# Fitting a nanobody to a surface-adhesin E family protein

The target is a surface-adhesin E family protein from Spirabiliibacterium, or possibly one domain of it. The site spans several strands, neighboring loops and a helix.

Target sequence: MKKWIIFCLGMCSLSTWANQWHYIADTLTGDKIYINLQRSRVLTDRVWVKVNFKKPRNDLGEQKGITHLMMEYQYSCDDWTIANRQTLIYGKHNKKIGQETNKKPQAQPMPDTAKDGILKTICRK

Starting nanobody: QVQLVESGGGPVEAGGSLRLSCAASGRTSSIYAMAWFRQAPGKEREFLSVLRWSDGSTSIADSVKGRFTMSRDPAKITVYLQMNGLKPEDTAVYYCAAALSALFPSGRDDLWYDDWGQGTQVTVSS

Modelled complex:
Amino acid sequence: MKKWIIFCLGMCSLSTWANQWHYIADTLTGDKIYINLQRSRVLTDRVWVKVNFKKPRNDLGEQKGITHLMMEYQYSCDDWTIANRQTLIYGKHNKKIGQETNKKPQAQPMPDTAKDGILKTICRK
Amino acid sequence: QVQLVESGGGPVEAGGSLRLSCAASGRTSSIYAMAWFRQAPGKEREFLSVLRWSDGSTSIADSVKGRFTMSRDPAKITVYLQMNGLKPEDTAVYYCAAALSALFPSGRDDLWYDDWGQGTQVTVSS
Repeated sequence: MKKWIIFCLGMCSLSTWANQWHYIADTLTGDKIYINLQRSRVLTDRVWVKVNFKKPRNDLGEQKGITHLMMEYQYSCDDWTIANRQTLIYGKHNKKIGQETNKKPQAQPMPDTAKDGILKTICRK
Repeated sequence: QVQLVESGGGPVEAGGSLRLSCAASGRTSSIYAMAWFRQAPGKEREFLSVLRWSDGSTSIADSVKGRFTMSRDPAKITVYLQMNGLKPEDTAVYYCAAALSALFPSGRDDLWYDDWGQGTQVTVSS
């Protein structure tokens, strides 16, 4: 395979793969948290996080068969603050089955929580 | 924003009991659930219990089941953790947390909680 040539044309091939969803942590229940490090042309104070459940969840509100969540956070590296803005709820076959929104003010997360880990990853601390 | 203040911690002899309180203030109408966690020195934070605000139902971690009980006073917007049969391994800082979103799994992971108290120290002597 021509990995060296592809890699030299730019971290681009491997960076493109890595930049969609980058694993950052497990939840306390063993679910996996990923962050989307892809920078858009409209770079803002927003980041997407995916939580992949170890097994389909039937205990998250009224929805059944939840396999993953996609959560949008608004953040500030300067203030070390973060807040969830929306959560997209997915079932099998990547089907969106629900959504929540939130207007809670950004706040500093408690140290060593998942939200603190998201900031450490985004803000390279 | 919800402010949480824990109290009731302190030194206690093994076999003793303590009742922790966590009073909520601020935007308390947004509270969907409240929980207790603890963190012993050098250990990861551990889930203890959660109370759903709508009906007062609770869930408690197996490690403390039979010894710890969670309850609430809805008029005071306060939750309690009654801890009986305390052991030296229960020594930790105890934290209260509040979830302000209806998206709320079993409540066992810190990801689901939006606001946290400062913690109250419990020290169990042998």

Every structure and binding outcome here is computed, and nothing is measured. Numbering is sequential along each chain, not by antibody convention. All mutations fall in the nanobody's third complementarity-determining loop, CDR3, which supplies most of the starting contacts.

## Along the CDR3 loop

What does F104E do, putting a charge where the binder's Phe104 only grazes target Leu60? The prediction hardly moves, and Phe104 stays. Glutamate also just brushes Leu60, while binder Arg108 gains contact with target Thr29 and binder Arg45 loses its packing on target Met110. This side chain seems to contribute little in this pose.

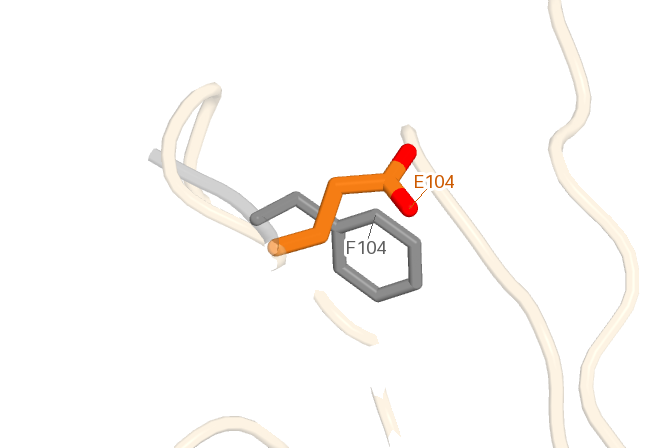
F104E, with the old side chain gray and the new one orange; target residues, blue in close-ups, are too distant to appear here. These views use one predicted model apiece and draw its polar contacts as dashes; the text goes by what most predictions agree on, which may be fewer bonds.

Binder Asp110 rests against target Thr113 and hydrogen-bonds to the Ala114 backbone, so how does D110H fare? It is strongly disfavored by the calculation. No reliable pose emerges; histidine may be a poor substitute for a compact carboxylate beside that backbone.

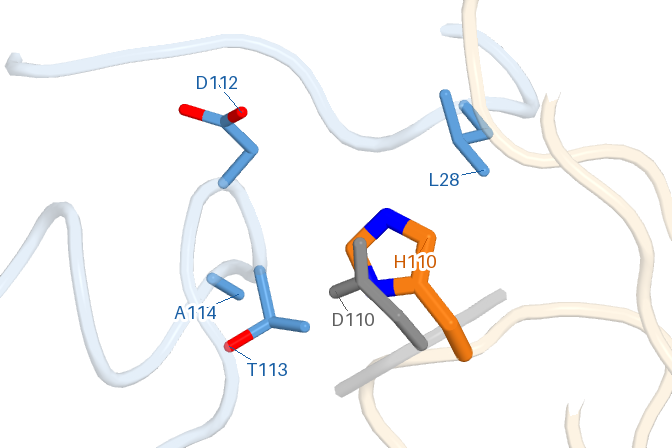
D110H with target Leu28, Asp112, Thr113 and Ala114.

What about Y113E, at a tyrosine whose backbone hydrogen-bonds to target Lys115? This mutant comes out far behind in the prediction and cannot be placed with confidence. Glutamate could make the same backbone bond, so that contact does not explain the result.

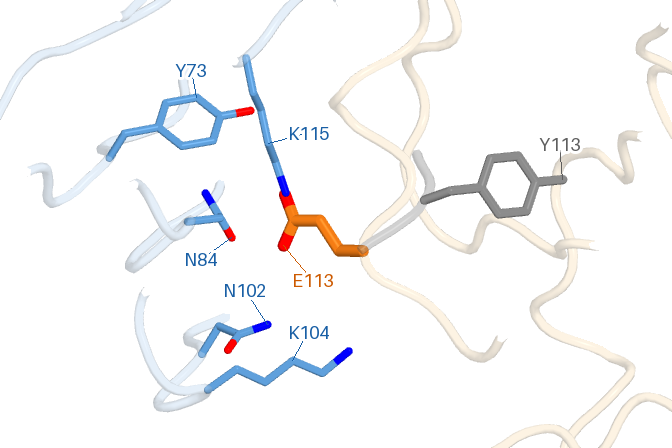
Y113E with target Tyr73, Asn84, Asn102, Lys104 and Lys115.

Does S106T matter, given that the serine only skims target Arg57? It comes out ahead in the prediction and becomes the best design so far. Threonine makes no consistent target contact, but the backbone of binder Ala102 gains a hydrogen bond to target Glu100. The branched side chain may work indirectly by shaping the loop.

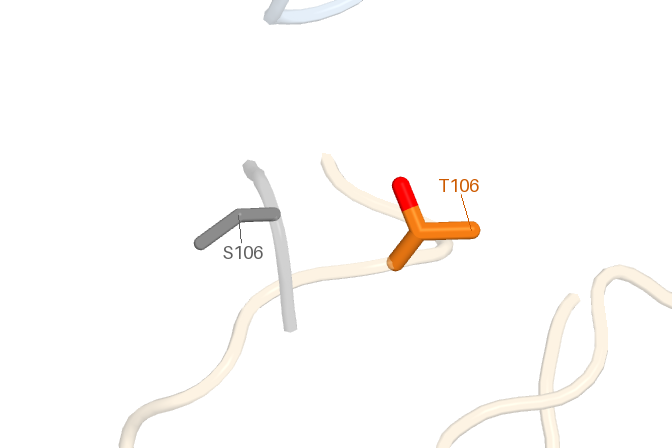
S106T, with the old binder laid onto the new pose and no target residue near enough to draw.

## The target's lysines and hydrophobic patch

With Thr106 carried forward, what happens when D114Q replaces an aspartate that forms salt bridges with target Lys104 and Lys115? The mutation is expected to reduce affinity sharply. There is no dependable pose, but losing a negative charge beside two lysines is a plausible cause.

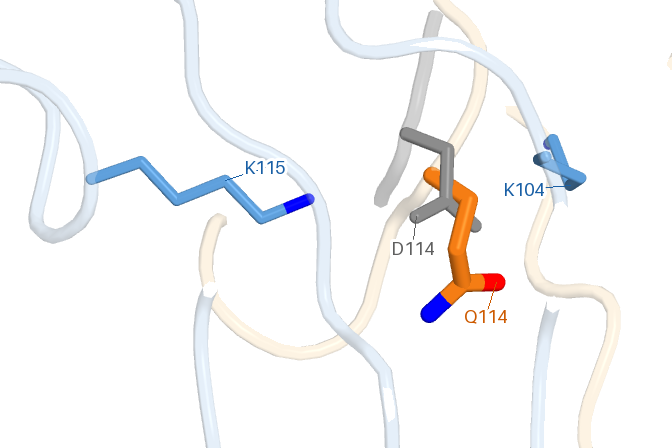
D114Q with target Lys104 and Lys115.

Binder Trp112 lies against target Phe53, Leu69 and Met71; how does W112K compare? It is far inferior by the score, and its placement is uncertain. These nonpolar side chains probably suit a broad aromatic ring and offer little compensation for burying a charge.

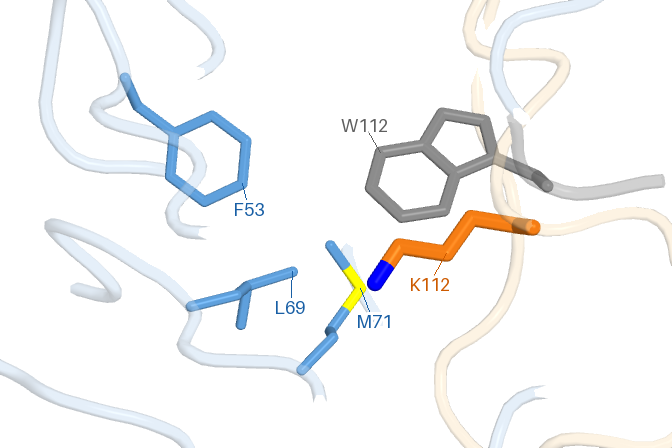
W112K with target Phe53, Leu69 and Met71.

## Around the helix and strands

How does D110H behave alongside Thr106, with the aspartate still touching target Thr113 and bonding to the Ala114 backbone? The calculation again disfavors it heavily and finds no convincing pose. Whatever Thr106 does to the loop apparently does not help it accommodate histidine.

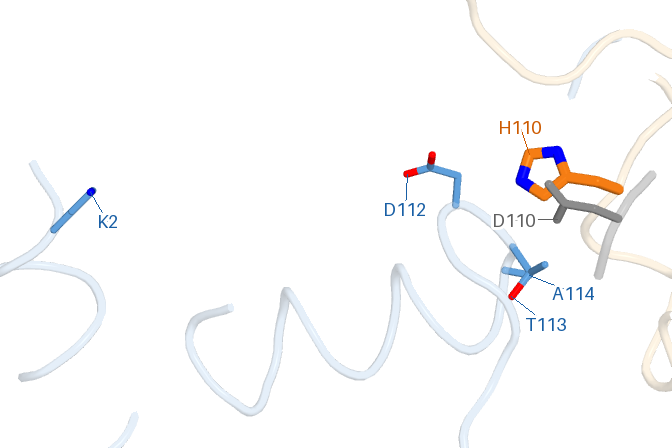
D110H with target Lys2, Asp112, Thr113 and Ala114.

What follows from S101Y, where serine hydrogen-bonds to target Glu100? The mutation is predicted to destabilize the complex greatly, leaving no trustworthy structure. Tyrosine keeps a hydroxyl, but its large, rigid ring may not fit here.

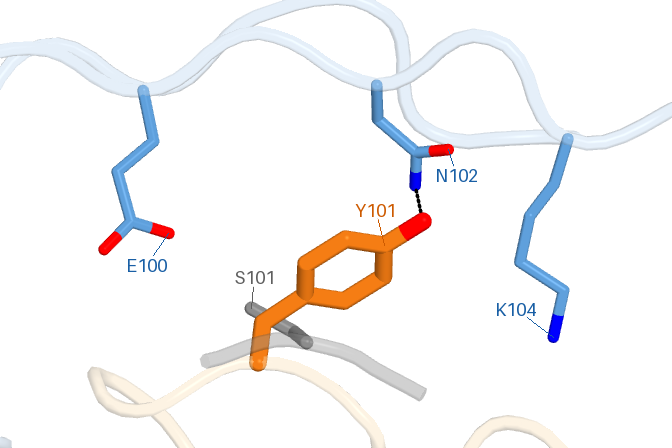
S101Y with target Glu100, Asn102 and Lys104.

Binder Leu111 packs against target Ala114, so what does L111S bring? The mutant falls well behind in the prediction. Its pose is unresolved, but a small polar serine probably gives up useful hydrophobic packing against the helix.

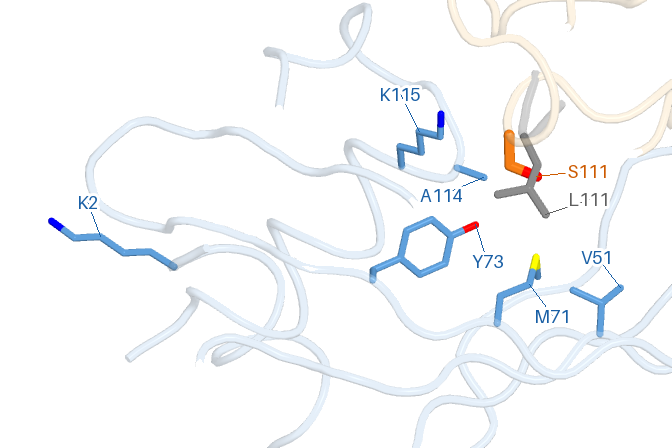
L111S with target residues including Val51, Met71, Tyr73 and Ala114.

What is the effect of D109R, at an aspartate that touches target Thr27 and hydrogen-bonds to the Leu28 backbone? A large reduction in affinity is expected, with no clear binding arrangement. Arginine is longer and donates hydrogen bonds where aspartate accepts them, a likely mismatch for this loop.

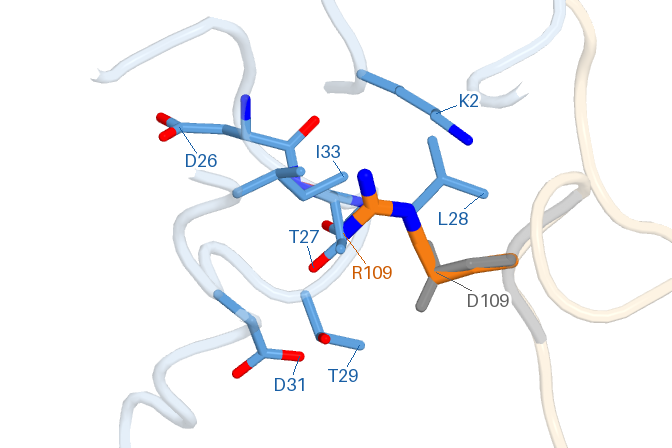
D109R laid onto the earlier design's pose, with target residues including Thr27, Leu28 and Thr29.

## The middle of CDR3

By now the binder's Pro105 has no persistent target contact, so does P105A change anything? It is strongly favored by the calculation and joins S106T in the best design so far. Alanine has no steady contact either, but binder Phe37, Leu103 and Phe104 gain packing against target Leu28, Leu60 and Met71, respectively. Removing proline's backbone constraint may let the nanobody settle more closely.

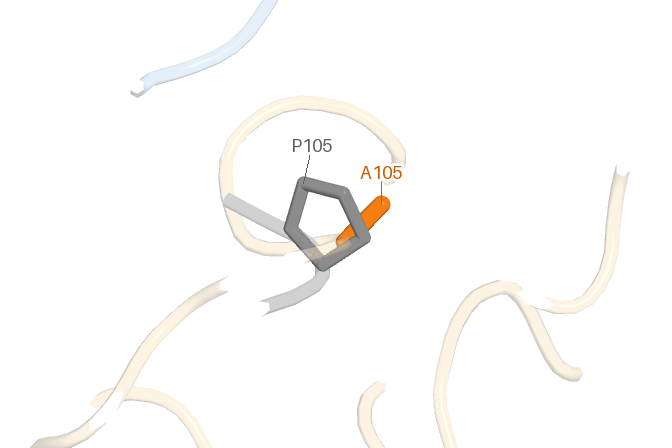
P105A, with no target residue within drawing range.

## Polar contacts around the site

On this double mutant, Asp110 touches target Leu28 and Thr113 and bonds to the Ala114 backbone; what does D110N do? It proves far inferior by the score. Asparagine keeps the Thr113 and Ala114 contacts, and binder Arg45 and Trp116 gain packing. However, binder Phe37 leaves target Leu28, and binder Asp109 loses hydrogen bonds to target Thr27 and Thr29. Since asparagine is nearly the same shape as aspartate, the missing charge is the likely cause.

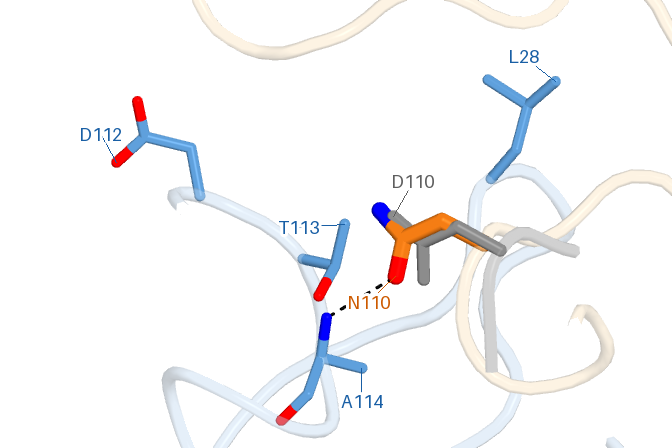
D110N beside target Leu28, Asp112, Thr113 and Ala114.

How does S101Q fare in place of the serine that bonds to target Glu100? It finishes about level in the prediction, so Ser101 stays. Glutamine bonds to target Asn84 and Lys104 instead; binder Leu103 and Trp116 gain packing, while binder Ala102 loses its bond to Glu100. A flexible polar side chain can apparently find alternative partners where tyrosine may not.

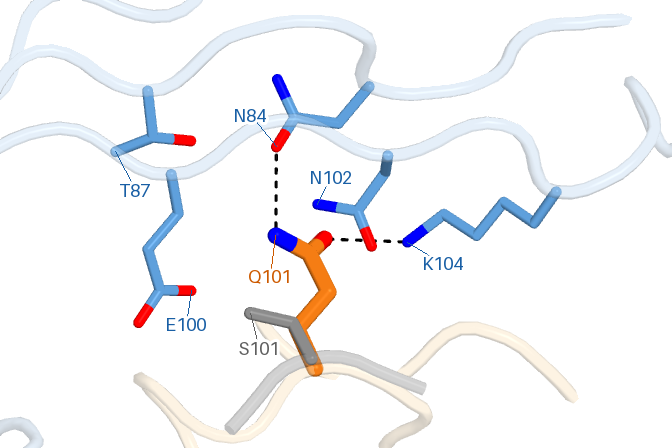
S101Q with target residues including Asn84, Glu100 and Lys104.

Binder Asp109 now hydrogen-bonds to target Thr27 and Thr29 and to the backbone of Leu28 and Thr29, so what comes of D109F? It is predicted to destabilize the complex severely. Phenylalanine packs against target Thr27, Ile33 and Ala114, but those hydrogen bonds vanish, and binder Phe37 and Asp110 lose contact with Leu28. The new packing seems unable to replace the polar network.

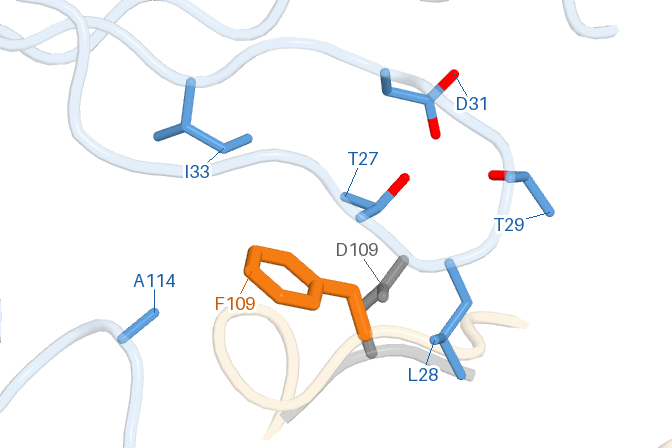
D109F with target residues including Thr27, Ile33 and Ala114.

What if D110L puts leucine where aspartate meets target Leu28, Thr113 and the Ala114 backbone? The mutant comes out far behind in the prediction, without a credible pose. Leucine's side chain offers neither charge nor hydrogen bonding, which fits the idea that this spot needs a carboxylate.

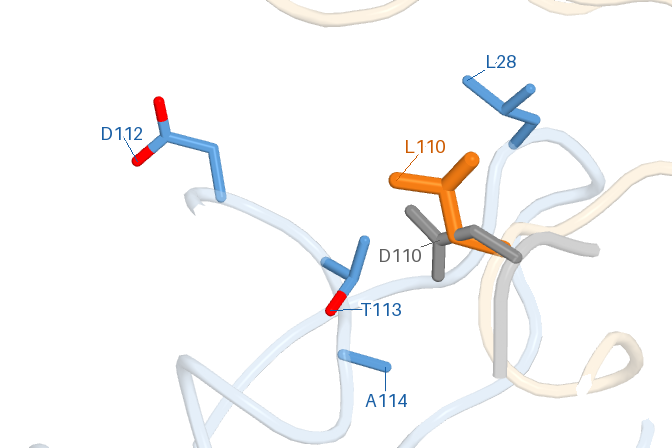
D110L near target Leu28, Asp112, Thr113 and Ala114.

## Beside the target's Lys104

How does D114Q play out with Ala105 present and the aspartate still paired with target Lys104 and Lys115? It remains strongly disfavored by the calculation. Glutamine rests against Lys104, but both salt bridges are gone, and binder Ala102 and Leu103 lose contacts too. Binder Asp115 picks up a salt bridge to Lys104, apparently without making up the difference.

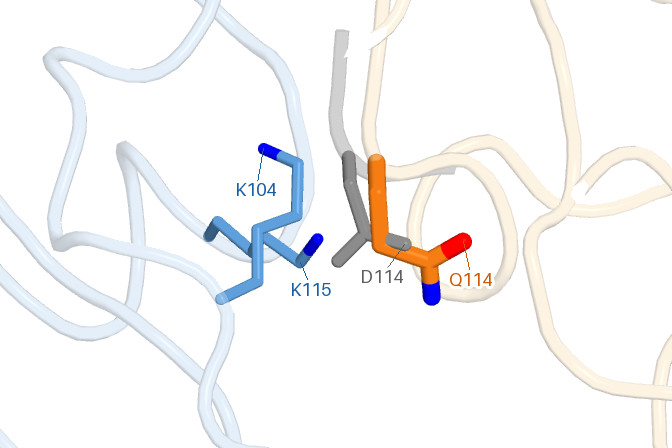
D114Q beside target Lys104 and Lys115.

Binder Leu100 only lightly contacts target Asn102 and Lys104; what does L100N offer? The prediction is essentially unchanged, and Leu100 is retained. Asparagine hydrogen-bonds to Asn102 and packs against Lys104, while the backbones of binder Ala102 and Leu103 lose their bonds to target Glu100. The gains and losses may cancel.

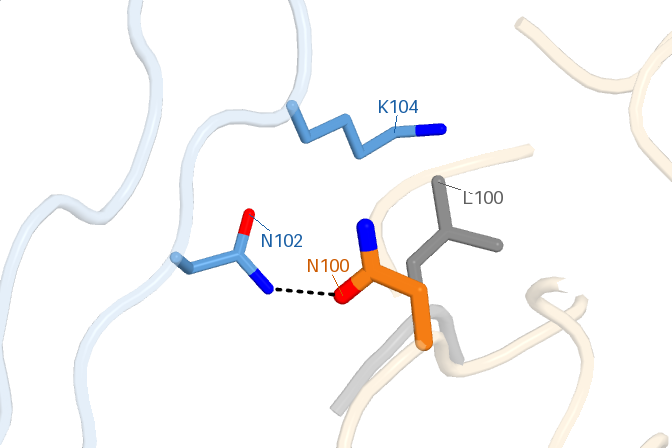
L100N with target Asn102 and Lys104.

## The whole interface

The best design overall carries S106T and P105A, and comes out far ahead of the starting nanobody in the prediction, with a confidently modelled interface.

Final sequence: QVQLVESGGGPVEAGGSLRLSCAASGRTSSIYAMAWFRQAPGKEREFLSVLRWSDGSTSIADSVKGRFTMSRDPAKITVYLQMNGLKPEDTAVYYCAAALSALFATGRDDLWYDDWGQGTQVTVSS

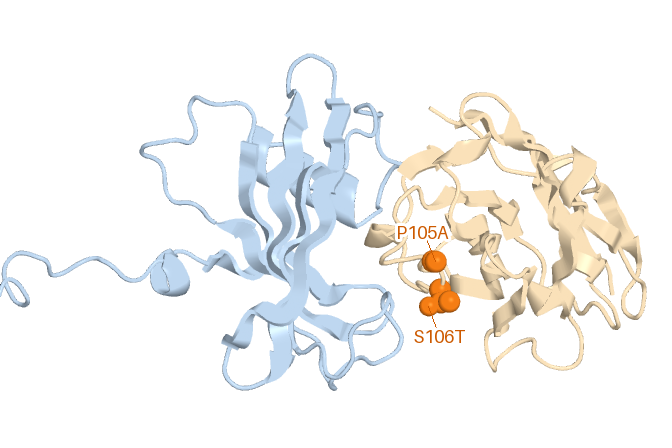
The final complex, with the target pale blue, the binder pale orange and the side chains changed by P105A and S106T as orange spheres.

The predictions favor a binder with three aspartates around a hydrophobic center. Asp109 bonds to the target's Thr27 to Thr29 stretch, Asp110 meets the backbone where the target helix begins at Ala114, and Asp114 pairs with target Lys104 and Lys115. Between them, the binder's Trp112 covers target Val51, Phe53, Leu69 and Met71, and its Leu111 lies against the helix. Tyrosine is preferred to glutamate at binder position 113, for reasons the contacts leave open.

Alanine at binder position 105 and threonine at 106 are favored, probably through loop shape, although Thr106 also bonds to the target's Asp59 backbone in the final model. Binder positions 100, 101 and 104 each tolerate a polar replacement without gain, though 104 is tested only before its ring packs against the target. The predictions argue against neutralizing or reversing the three aspartates, putting polar side chains at 111 or 112, placing a bulky ring at 101, and keeping proline at 105.